# Fitting an antibody to a Novosphingobium helix-turn-helix protein

The surface this antibody Fv covers combines short stretches of helix with neighbouring loops, and it offers hydrophobic side chains, exposed backbone and a few arginines. It belongs to an HTH cro/C1-type domain-containing protein from Novosphingobium, of which the sequence here may be one domain. Every structure and outcome below is computed, and none comes from an experiment.

Target: METAPTRYEALQQVAARFPSQQAMADAFGVSQPTIWRWLNQAKQIPPTFALLAESLTGISRHHLRPDIYPPEIPAAPARFCGVDHTGPLVAFNRGAALRDGASV

Starting design: VH: QVQLVQSGAEVKKPGSSVKVSCKASGYTFTIYEMHWVRQAPGQGLEWIGYIEPYDGYAEYNQNFKDKATITADESTNTAYMELSSLRSEDTAFYFCARATFEFDYWGQGTTVTVSS VL: DIQLTQSPSSLSASVGDRVTMSCKSSQSVLWPFYNLNKLAWYQQKPGKAPKLLIYWASSLESGVPSRFSGSGSGTDFTLTISSLQPEDIATYYCHQFKDGHTFGGGTKLEIK

A model of the two together, with the target as the first chain:
């Protein structure tokens, strides 16, 4: 039986997908000191990067920022969450990632 | 629809301070950064700094670290920029702008005039 | 510090003309992981706030007329208006967000 990760644990899971903080910084388009600040000071991912983190790593936006993306209650078998094409991900990629389809 | 509405024009004496407000509506305030940009009369655009409203983290252009203080109030969806120790060189238009990367929505601007 | 140099500083053209203006950065603004340039273009009319036209160097913002286009990569960028309209009188700024935030000095566009 497994409990949902905290925001910090979810951020740590994202960071674990990269071989270094510099590699993570390159993927997120920020400086390595910014990654260090997320991990050591903020202890949560900024809301503007939650969708990118999910796209890059599979770590759920609902674990990274449950205050912004509350968990949905499934009514049927899981669907691809294309609803993100209307959300804040547009601000990061201006819709480019969503236009290219699901797997990136 | 996204809107950023700034407080009205200010006329100030040298050495005083001013606090400009930027009230956001039409989106979730905590998701986006709020940036401040200065434009002196007849001049170009100069970045001042920004705030992350969800945790209050602010970062500044080095030239403004001793001049500007940026804050946010989640309960009113309002960002603030305070300018201290005003000088005539601080006479400018001041804009707030929403961002994740580029500045997609801007406030209408606030004129701050510093004259003796 | 990434500095942006816009040229020309002012430009005069007739309605219907094709207009180009340049923005050159002192360092690459490329985000290599996605091959995206962290550069935007804004239009500012007298007494108004800037308005976003182009982001990621070449992507047209929603609601912006298709006569506007952006091109370039790395350090050299161009904004083009394919057929100038009277309402396009403005100053145009480029903006880099690769490392901090810097604006170009602007190109003032006037109608002959």
């Amino acid at each position: 039986m497994e409990t949902a990760p905290t925001r910090y644990e979810a951020l740590q899971q994202v960071a674990a997908r990269f071989p270094s903080q510099q590699a993570m910084a390159d993927a997120f388009g920020v400086s390595q000191p910014t990654i260090w600040r997320w991990l050591n000071q903020a202890k949560q991912i900024p809301p503007t990067f939650a969708l990118l983190a999910e796209s890059l790593t599979g770590i759920s936006r609902h674990h990274l920022r449950p205050d912004i993306y509350p968990p949905e209650i499934p009514a049927a078998p899981a669907r691809f969450c294309g609803v993100d094409h209307t959300g804040p991900l547009v601000a990061f990629n201006r819709g480019a990632a969503l236009r290219d389809g699901a797997s990136v | 629809q996204v809107q950023l509405v700034q407080s009205g024009a200010e006329v100030k004496k040298p050495g005083s301070s001013v606090k400009v407000s930027c009230k956001a509506s039409g989106y979730t305030f905590t998701i986006y950064e709020m940036h401040w940009v200065r434009q002196a009369p007849g001049q170009g655009l100069e970045w001042i700094g920004y705030i992350e409203p969800y945790d209050g983290y602010a970062e500044y252009n080095q030239n403004f670290k001793d001049k500007a203080t940026i804050t946010a109030d989640e309960s009113t969806n309002t960002a603030y920029m305070e300018l201290s120790s005003l000088r005539s060189e601080d006479t400018a238009f001041y804009f707030c702008a929403r961002a994740t990367f580029e500045f997609d929505y801007w406030g209408q601007g606030t004129t701050v005039t510093v004259s003796s | 510090d990434i500095q942006l140099t816009q040229s020309p500083s002012s430009l005069s053209a007739s309605v219907g003309d094709r207009v180009t203006m340049s923005c050159k950065s002192s360092q690459s603004v490329l985000w290599p992981f996605y091959n995206l340039n962290k550069l935007a273009w804004y239009q500012q009319k007298p007494g108004k706030a800037p308005k976003l036209l182009i982001y990621w160097a070449s992507s047209l913002e929603s609601g912006v007329p298709s006569r506007f286009s952006g091109s370039g990569s790395g350090t050299d960028f161009t904004l083009t208006i394919s057929s100038l309209q009277p309402e396009d009188i403005a100053t145009y700024y480029c903006h880099q967000f690769k490392d901090g935030h810097t604006f170009g000095g602007g190109t003032k566009l006037e109608i002959k």

Numbering runs sequentially along each chain, and binder residues are marked heavy or light. At the start, the heavy chain lies over target P46 through F49 and I68, while light CDR-L1 covers target D26 through G29. Both chains touch target F92, and acidic binder residues pair with target R37 and R94. Each candidate is built on the working design, the best so far, and compared with it.

## Heavy T30I

What does an isoleucine do at this CDR-H1 position? The candidate ranks better and becomes the working design. Threonine only grazes target P47 and I68, whereas isoleucine packs against I68, plausibly a better match of two nonpolar side chains. The pose shifts, costing light W31 its contact with target F92 and light F33 its contact with target L56.

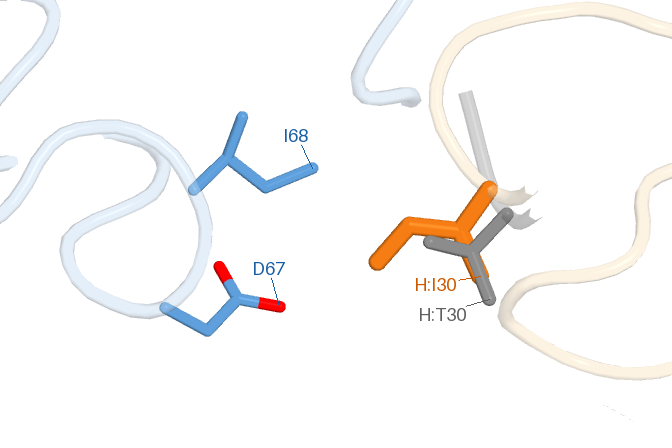
Heavy T30I beside target D67 and I68, with the old side chain gray, the new one orange and target residues blue. In every panel, a dashed line is a polar contact in that particular model; the description keeps to bonds found in a majority of the models.

## Heavy T100Q

How does a longer polar residue fare in CDR-H3? Predicted affinity increases, and the substitution is kept. Glutamine packs on target T48 as threonine does, but its amide also hydrogen bonds to the T48 backbone, probably thanks to its extra reach. In the adjusted pose, heavy F101 and light W31 pack on target F92, and light F33 regains target L56.

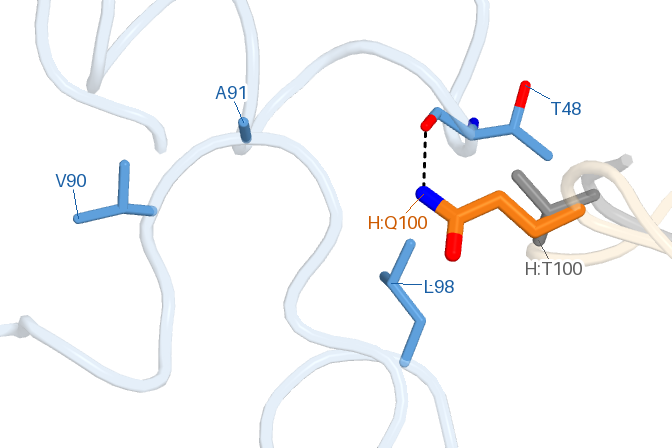
Heavy T100Q with target T48, V90, A91 and L98.

## Heavy F101S

Can serine stand in for the neighbouring phenylalanine? This candidate is predicted to bind far more weakly and is dropped. Phenylalanine lies against target F49 and F92, while serine holds no lasting contact. The pose moves, undoing the heavy Q100 hydrogen bond and the light-chain packing on target F92 and L56. The ring appears to anchor more than its own corner of the interface.

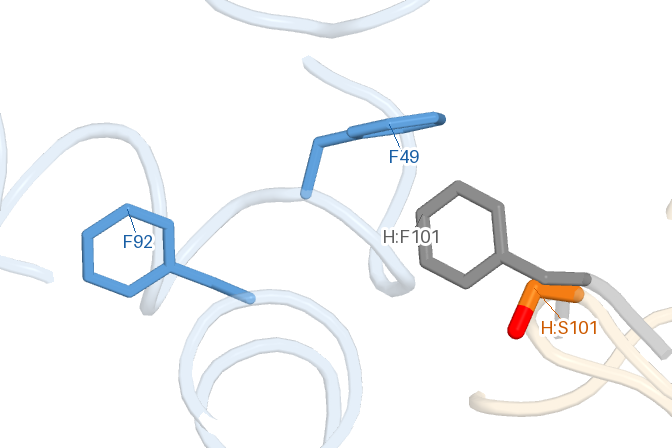
Heavy F101S with target F49 and F92.

## Heavy I31D, Q100T and E102I

What happens when CDR-H1 and CDR-H3 change together? The candidate ranks far worse, so the working design stands. Beforehand, heavy I31 packs on target I68, heavy Q100 bonds to the target T48 backbone, and heavy E102 forms a salt bridge with target R94. Each substitution alters the chemistry behind one of these, but no reliable pose emerges and the blame cannot be divided.

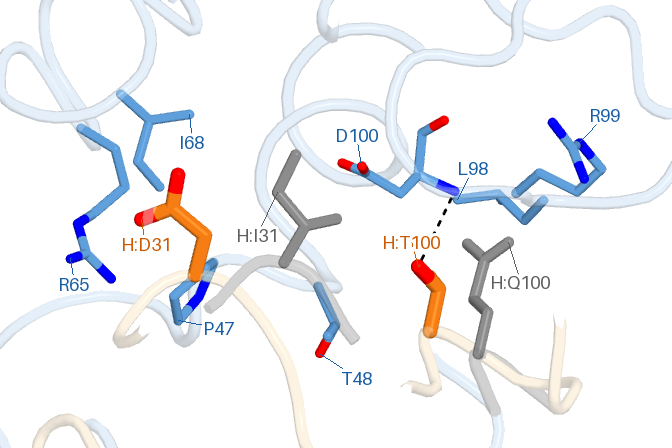
Heavy I31D and Q100T with nearby target residues including P47, T48, R65 and I68.

## Heavy Q100S

Would a small hydroxyl serve in place of the amide? Predicted affinity decreases, and glutamine stays. Serine still touches target T48 but loses the backbone hydrogen bond, and light W31 slips off target F92. Since threonine also lacks that bond, length seems to matter here as well as polarity.

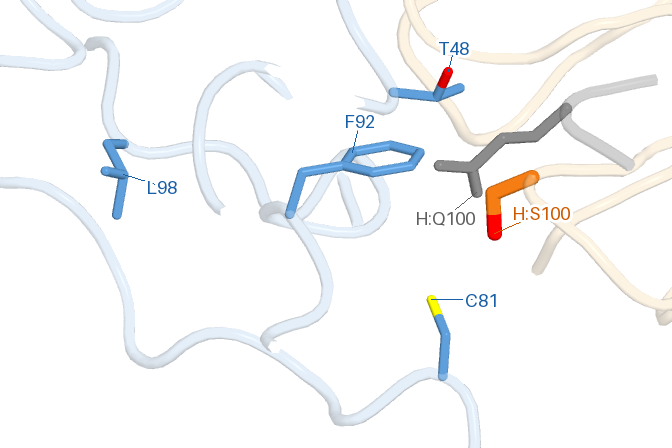
Heavy Q100S with target T48, C81, F92 and L98.

## Light W56Y

Does the size of this CDR-L2 ring matter? The ranking is about the same, and the substitution is not adopted. Tryptophan packs on target F92, whereas tyrosine finds no steady partner, and light W31 also leaves F92 as the pose shifts. These light-chain contacts with F92 may contribute little.

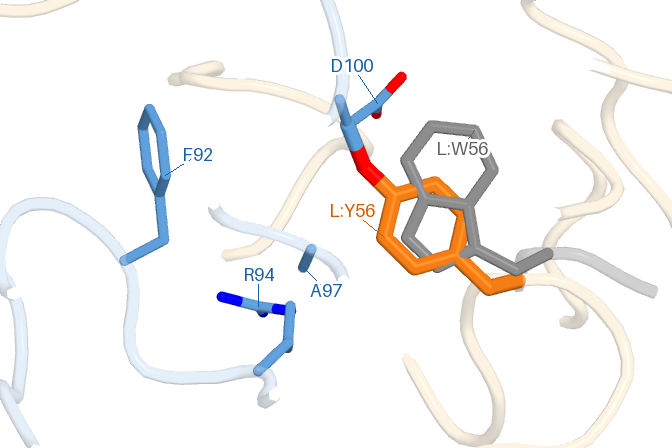
Light W56Y with target F92, R94, A97 and D100.

## Heavy G26K, heavy Y32P and light W31F

How do substitutions in the first CDR of both chains combine? The result is expected to be a much weaker binder and is discarded, with no trustworthy pose. In the working design, heavy G26 has no steady contact and heavy Y32 just brushes target T48. Light W31 packs on target F28, G29 and F92 and hydrogen bonds to the D26 backbone, which phenylalanine's side chain cannot do. Adding proline or removing glycine could also distort CDR-H1, so the cause remains open.

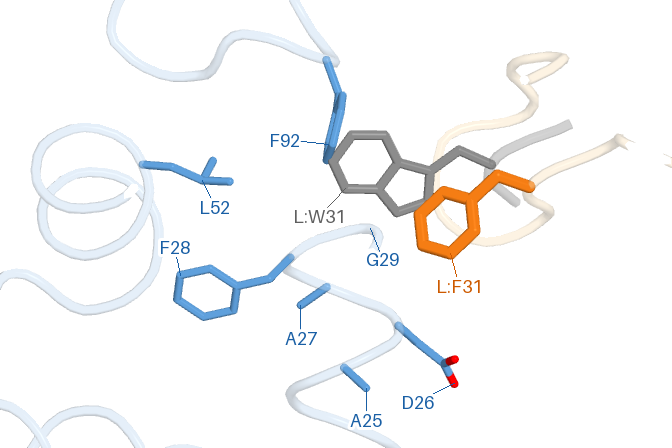
Light W31F with nearby target residues including D26, F28, G29 and F92.

## Heavy I31D, light Y34F and light E61Q

What comes of adding one acid while removing another and a hydroxyl? Predicted affinity decreases sharply, and none of these is carried forward. Before the change, heavy I31 packs on target I68, light Y34 skims target A27, L52 and L56, and light E61 pairs with target R94. The new pose is too uncertain to read. I31D also appears in an earlier large drop, making a charge beside I68 suspect, though it is never tested alone.

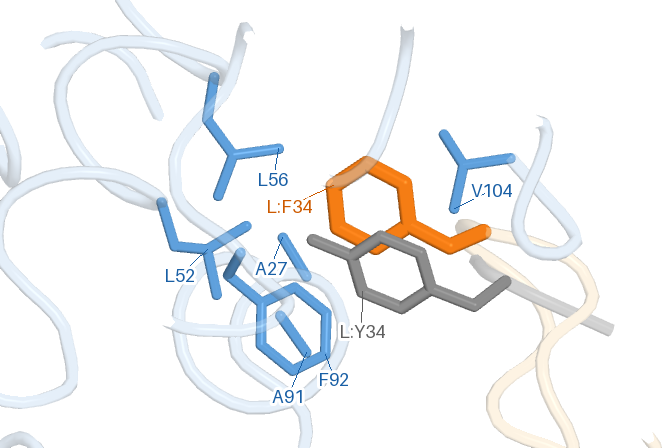
Light Y34F with nearby target residues including A27, L52, L56 and F92.

## Heavy Y54W

How does a larger ring sit in CDR-H2? The candidate is predicted to bind more tightly and takes over as the working design. Tryptophan keeps tyrosine's packing on target Q44, P46 and P47 and trades R65 for A42. Prolines stack well against aromatic faces, so the broader indole may cover this pair better.

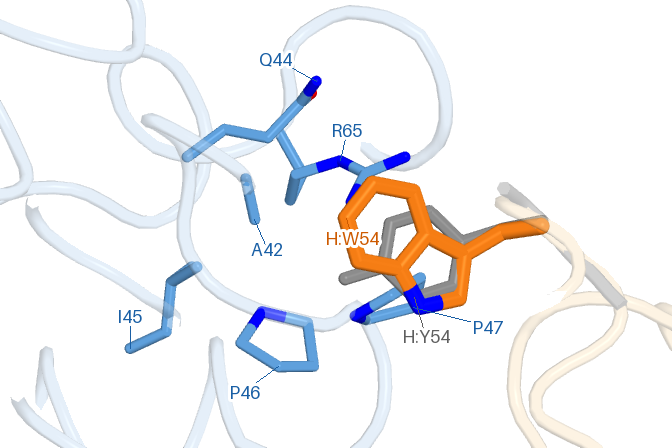
Heavy Y54W with target A42, Q44, I45, P46, P47 and R65.

## Heavy I30L

Does it matter where this side chain branches? Predicted affinity is essentially unchanged, so isoleucine remains. Both isomers pack on target I68, and the shifted pose also brings heavy W54 against target R65. Nonpolar bulk seems to count for more than exact shape.

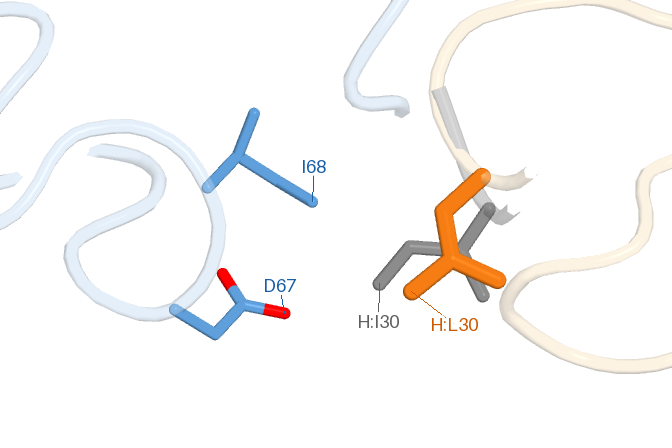
Heavy I30L with target D67 and I68.

## Heavy E33M, heavy F101Y and light Y34F

What follows from swapping an acid for methionine, adding one hydroxyl and removing another? This candidate is expected to be a stronger binder, and all three substitutions are carried forward.

Heavy E33 scarcely reaches target T48, whereas methionine packs on target F49. Heavy Y101 retains the contact with target F92, packs on F49 and hydrogen bonds to the F28 backbone. Light 34 gives up a bond to the target A27 backbone and packing on F92, settling against L52. Among other shifts, heavy W54 exchanges target A42 and Q44 for T48, and light W31 gains target A27. Better burial of F49 is a plausible explanation, but no single substitution can claim the gain.

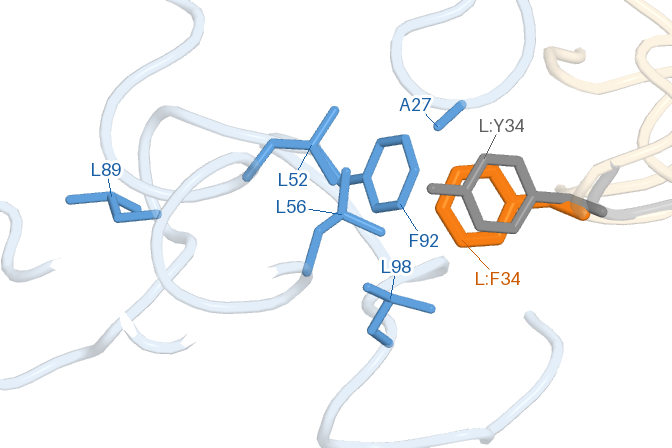
Light Y34F with nearby target residues including A27, L52, L56 and F92.

## Light E61W

Can an aromatic replace this CDR-L2 acid? The two designs rank about level, and glutamate is retained. Its salt bridge with target R94 disappears, and tryptophan makes no steady contact in return. The charge pair may be worth little, as is common for those exposed to water.

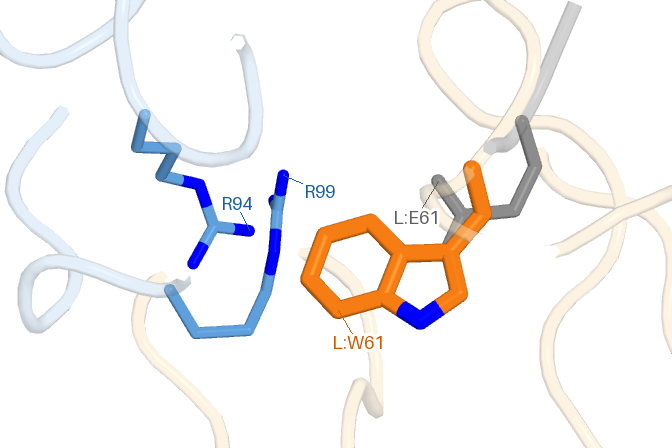
Light E61W with target R94 and R99.

## Light F34L

Does this CDR-L1 position need a ring? Predicted affinity holds about steady, and the working design keeps phenylalanine. Leucine leaves target L52 for P88 and V90, while heavy I30 gains target P47 and heavy D104 gains target R94. One set of contacts apparently offsets the other.

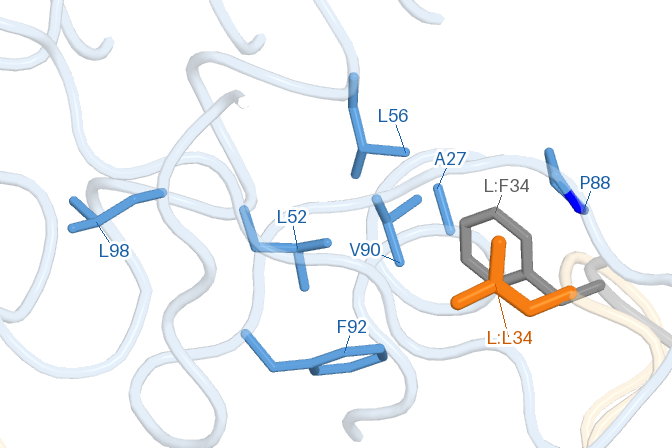
Light F34L with nearby target residues including L52, P88 and V90.

## Light F33L

And the same substitution one residue earlier? It ranks worse and is set aside. Phenylalanine spans target D26, A27 and L56, but leucine reaches only A27. Light W31 also loses target A27, and light F34 loses target L52. The wider ring likely helps seat the whole loop on these helices.

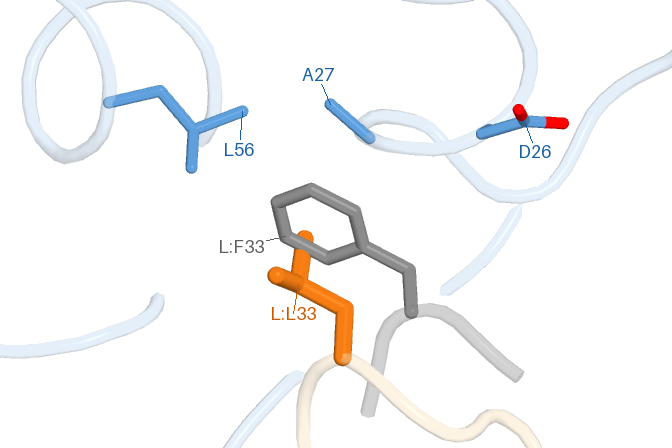
Light F33L with target D26, A27 and L56.

## Heavy E102Y

What does tyrosine do in place of this CDR-H3 glutamate? Predicted affinity increases, giving a new working design. By now the glutamate has no steady target contact. Tyrosine packs on target N93 and hydrogen bonds to it through its own backbone. As the pose shifts, the heavy Y101 backbone and heavy D104 also bond to N93, heavy Q100 gains target F49, and light W31 loses target A27. The ring may help by giving the target loop a surface to rest on.

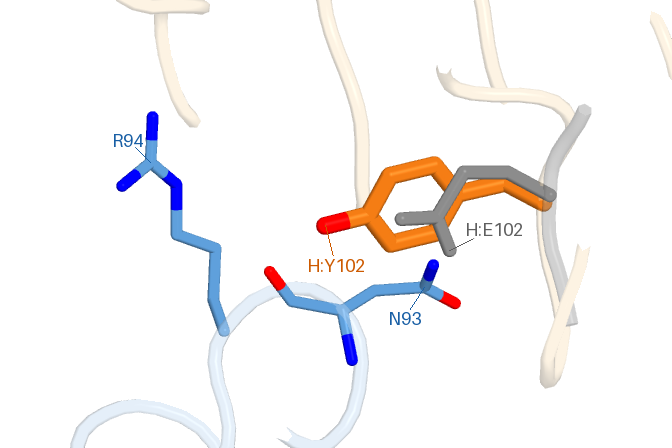
Heavy E102Y with target N93 and R94.

## Light Y55I

How does an aliphatic residue fare at this framework position? The ranking hardly moves, and tyrosine stays. Neither side chain holds a steady target contact. The pose shifts and heavy Q100, Y101 and Y102 lose their hydrogen bonds to target N93, so the contacts do not explain the level result.

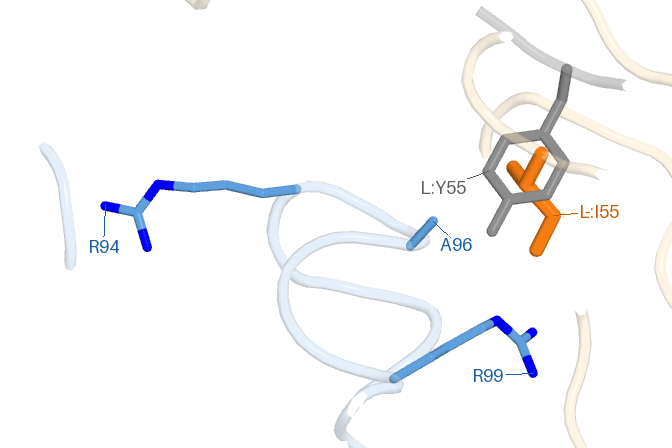
Light Y55I with target R94, A96 and R99.

## Light Y55Q

What about a polar residue there? It is predicted to bind about as tightly and is not taken up. Glutamine merely grazes target L89, where tyrosine has no steady partner. Heavy I31 and Y32 gain target P88, while heavy Q100 loses target F49 and both Q100 and Y101 lose bonds to target N93. Light 55 seems tolerant, and those individual bonds may be dispensable.

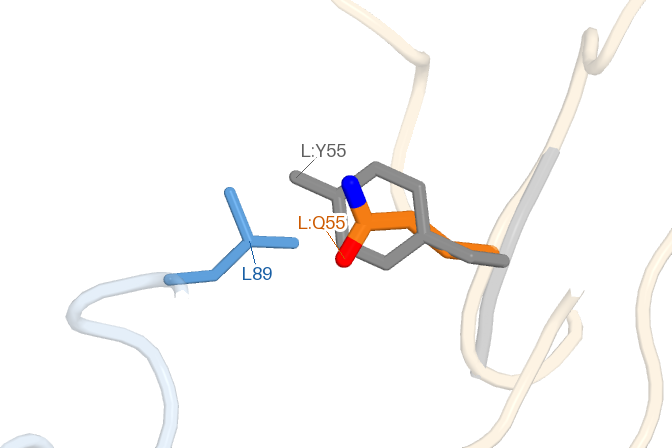
Light Y55Q near target L89, with the old binder laid onto the new pose.

## The resulting design

The best design overall carries heavy T30I, E33M, Y54W, T100Q, F101Y and E102Y with light Y34F. It ranks far better than the start, and its interface is predicted with confidence.

Final design: VH: QVQLVQSGAEVKKPGSSVKVSCKASGYTFIIYMMHWVRQAPGQGLEWIGYIEPWDGYAEYNQNFKDKATITADESTNTAYMELSSLRSEDTAFYFCARAQYYFDYWGQGTTVTVSS VL: DIQLTQSPSSLSASVGDRVTMSCKSSQSVLWPFFNLNKLAWYQQKPGKAPKLLIYWASSLESGVPSRFSGSGSGTDFTLTISSLQPEDIATYYCHQFKDGHTFGGGTKLEIK

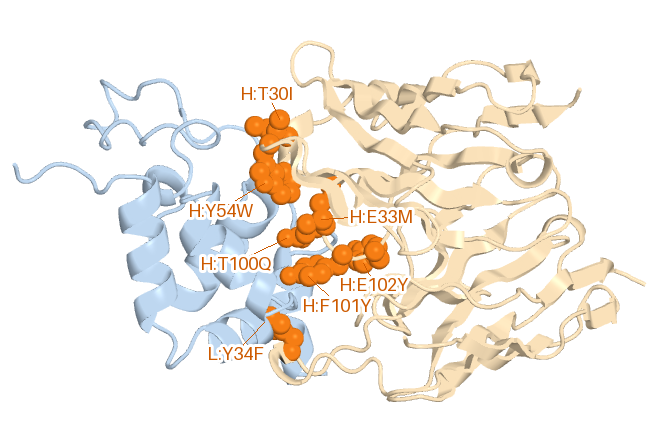
The whole final complex, with the target pale blue, the binder pale orange and side chains that differ from the start as orange spheres.

## What this target wants from a binder

The predictions favor an aromatic at heavy 101 against target F49 and F92, with a long polar residue at heavy 100 reaching the T48 backbone. They also favor tyrosine at heavy 102 beside target N93, tryptophan at heavy 54 over target P46 and P47, isoleucine or leucine at heavy 30 against target I68, and phenylalanine at light 33 across target D26, A27 and L56.

Other features accompany the best predictions without being tested alone: heavy M33 on target F49, heavy I31 on target I68, light W31 along target D26 through G29, and heavy E52 and D55 paired with target R37. Light 34, 55, 56 and 61 tolerate the single substitutions tried.

The modelled results argue against shrinking heavy 100, heavy 101 or light 33. With less certainty, they also discourage aspartate at heavy 31, and changing heavy G26, heavy Y32 and light W31 together.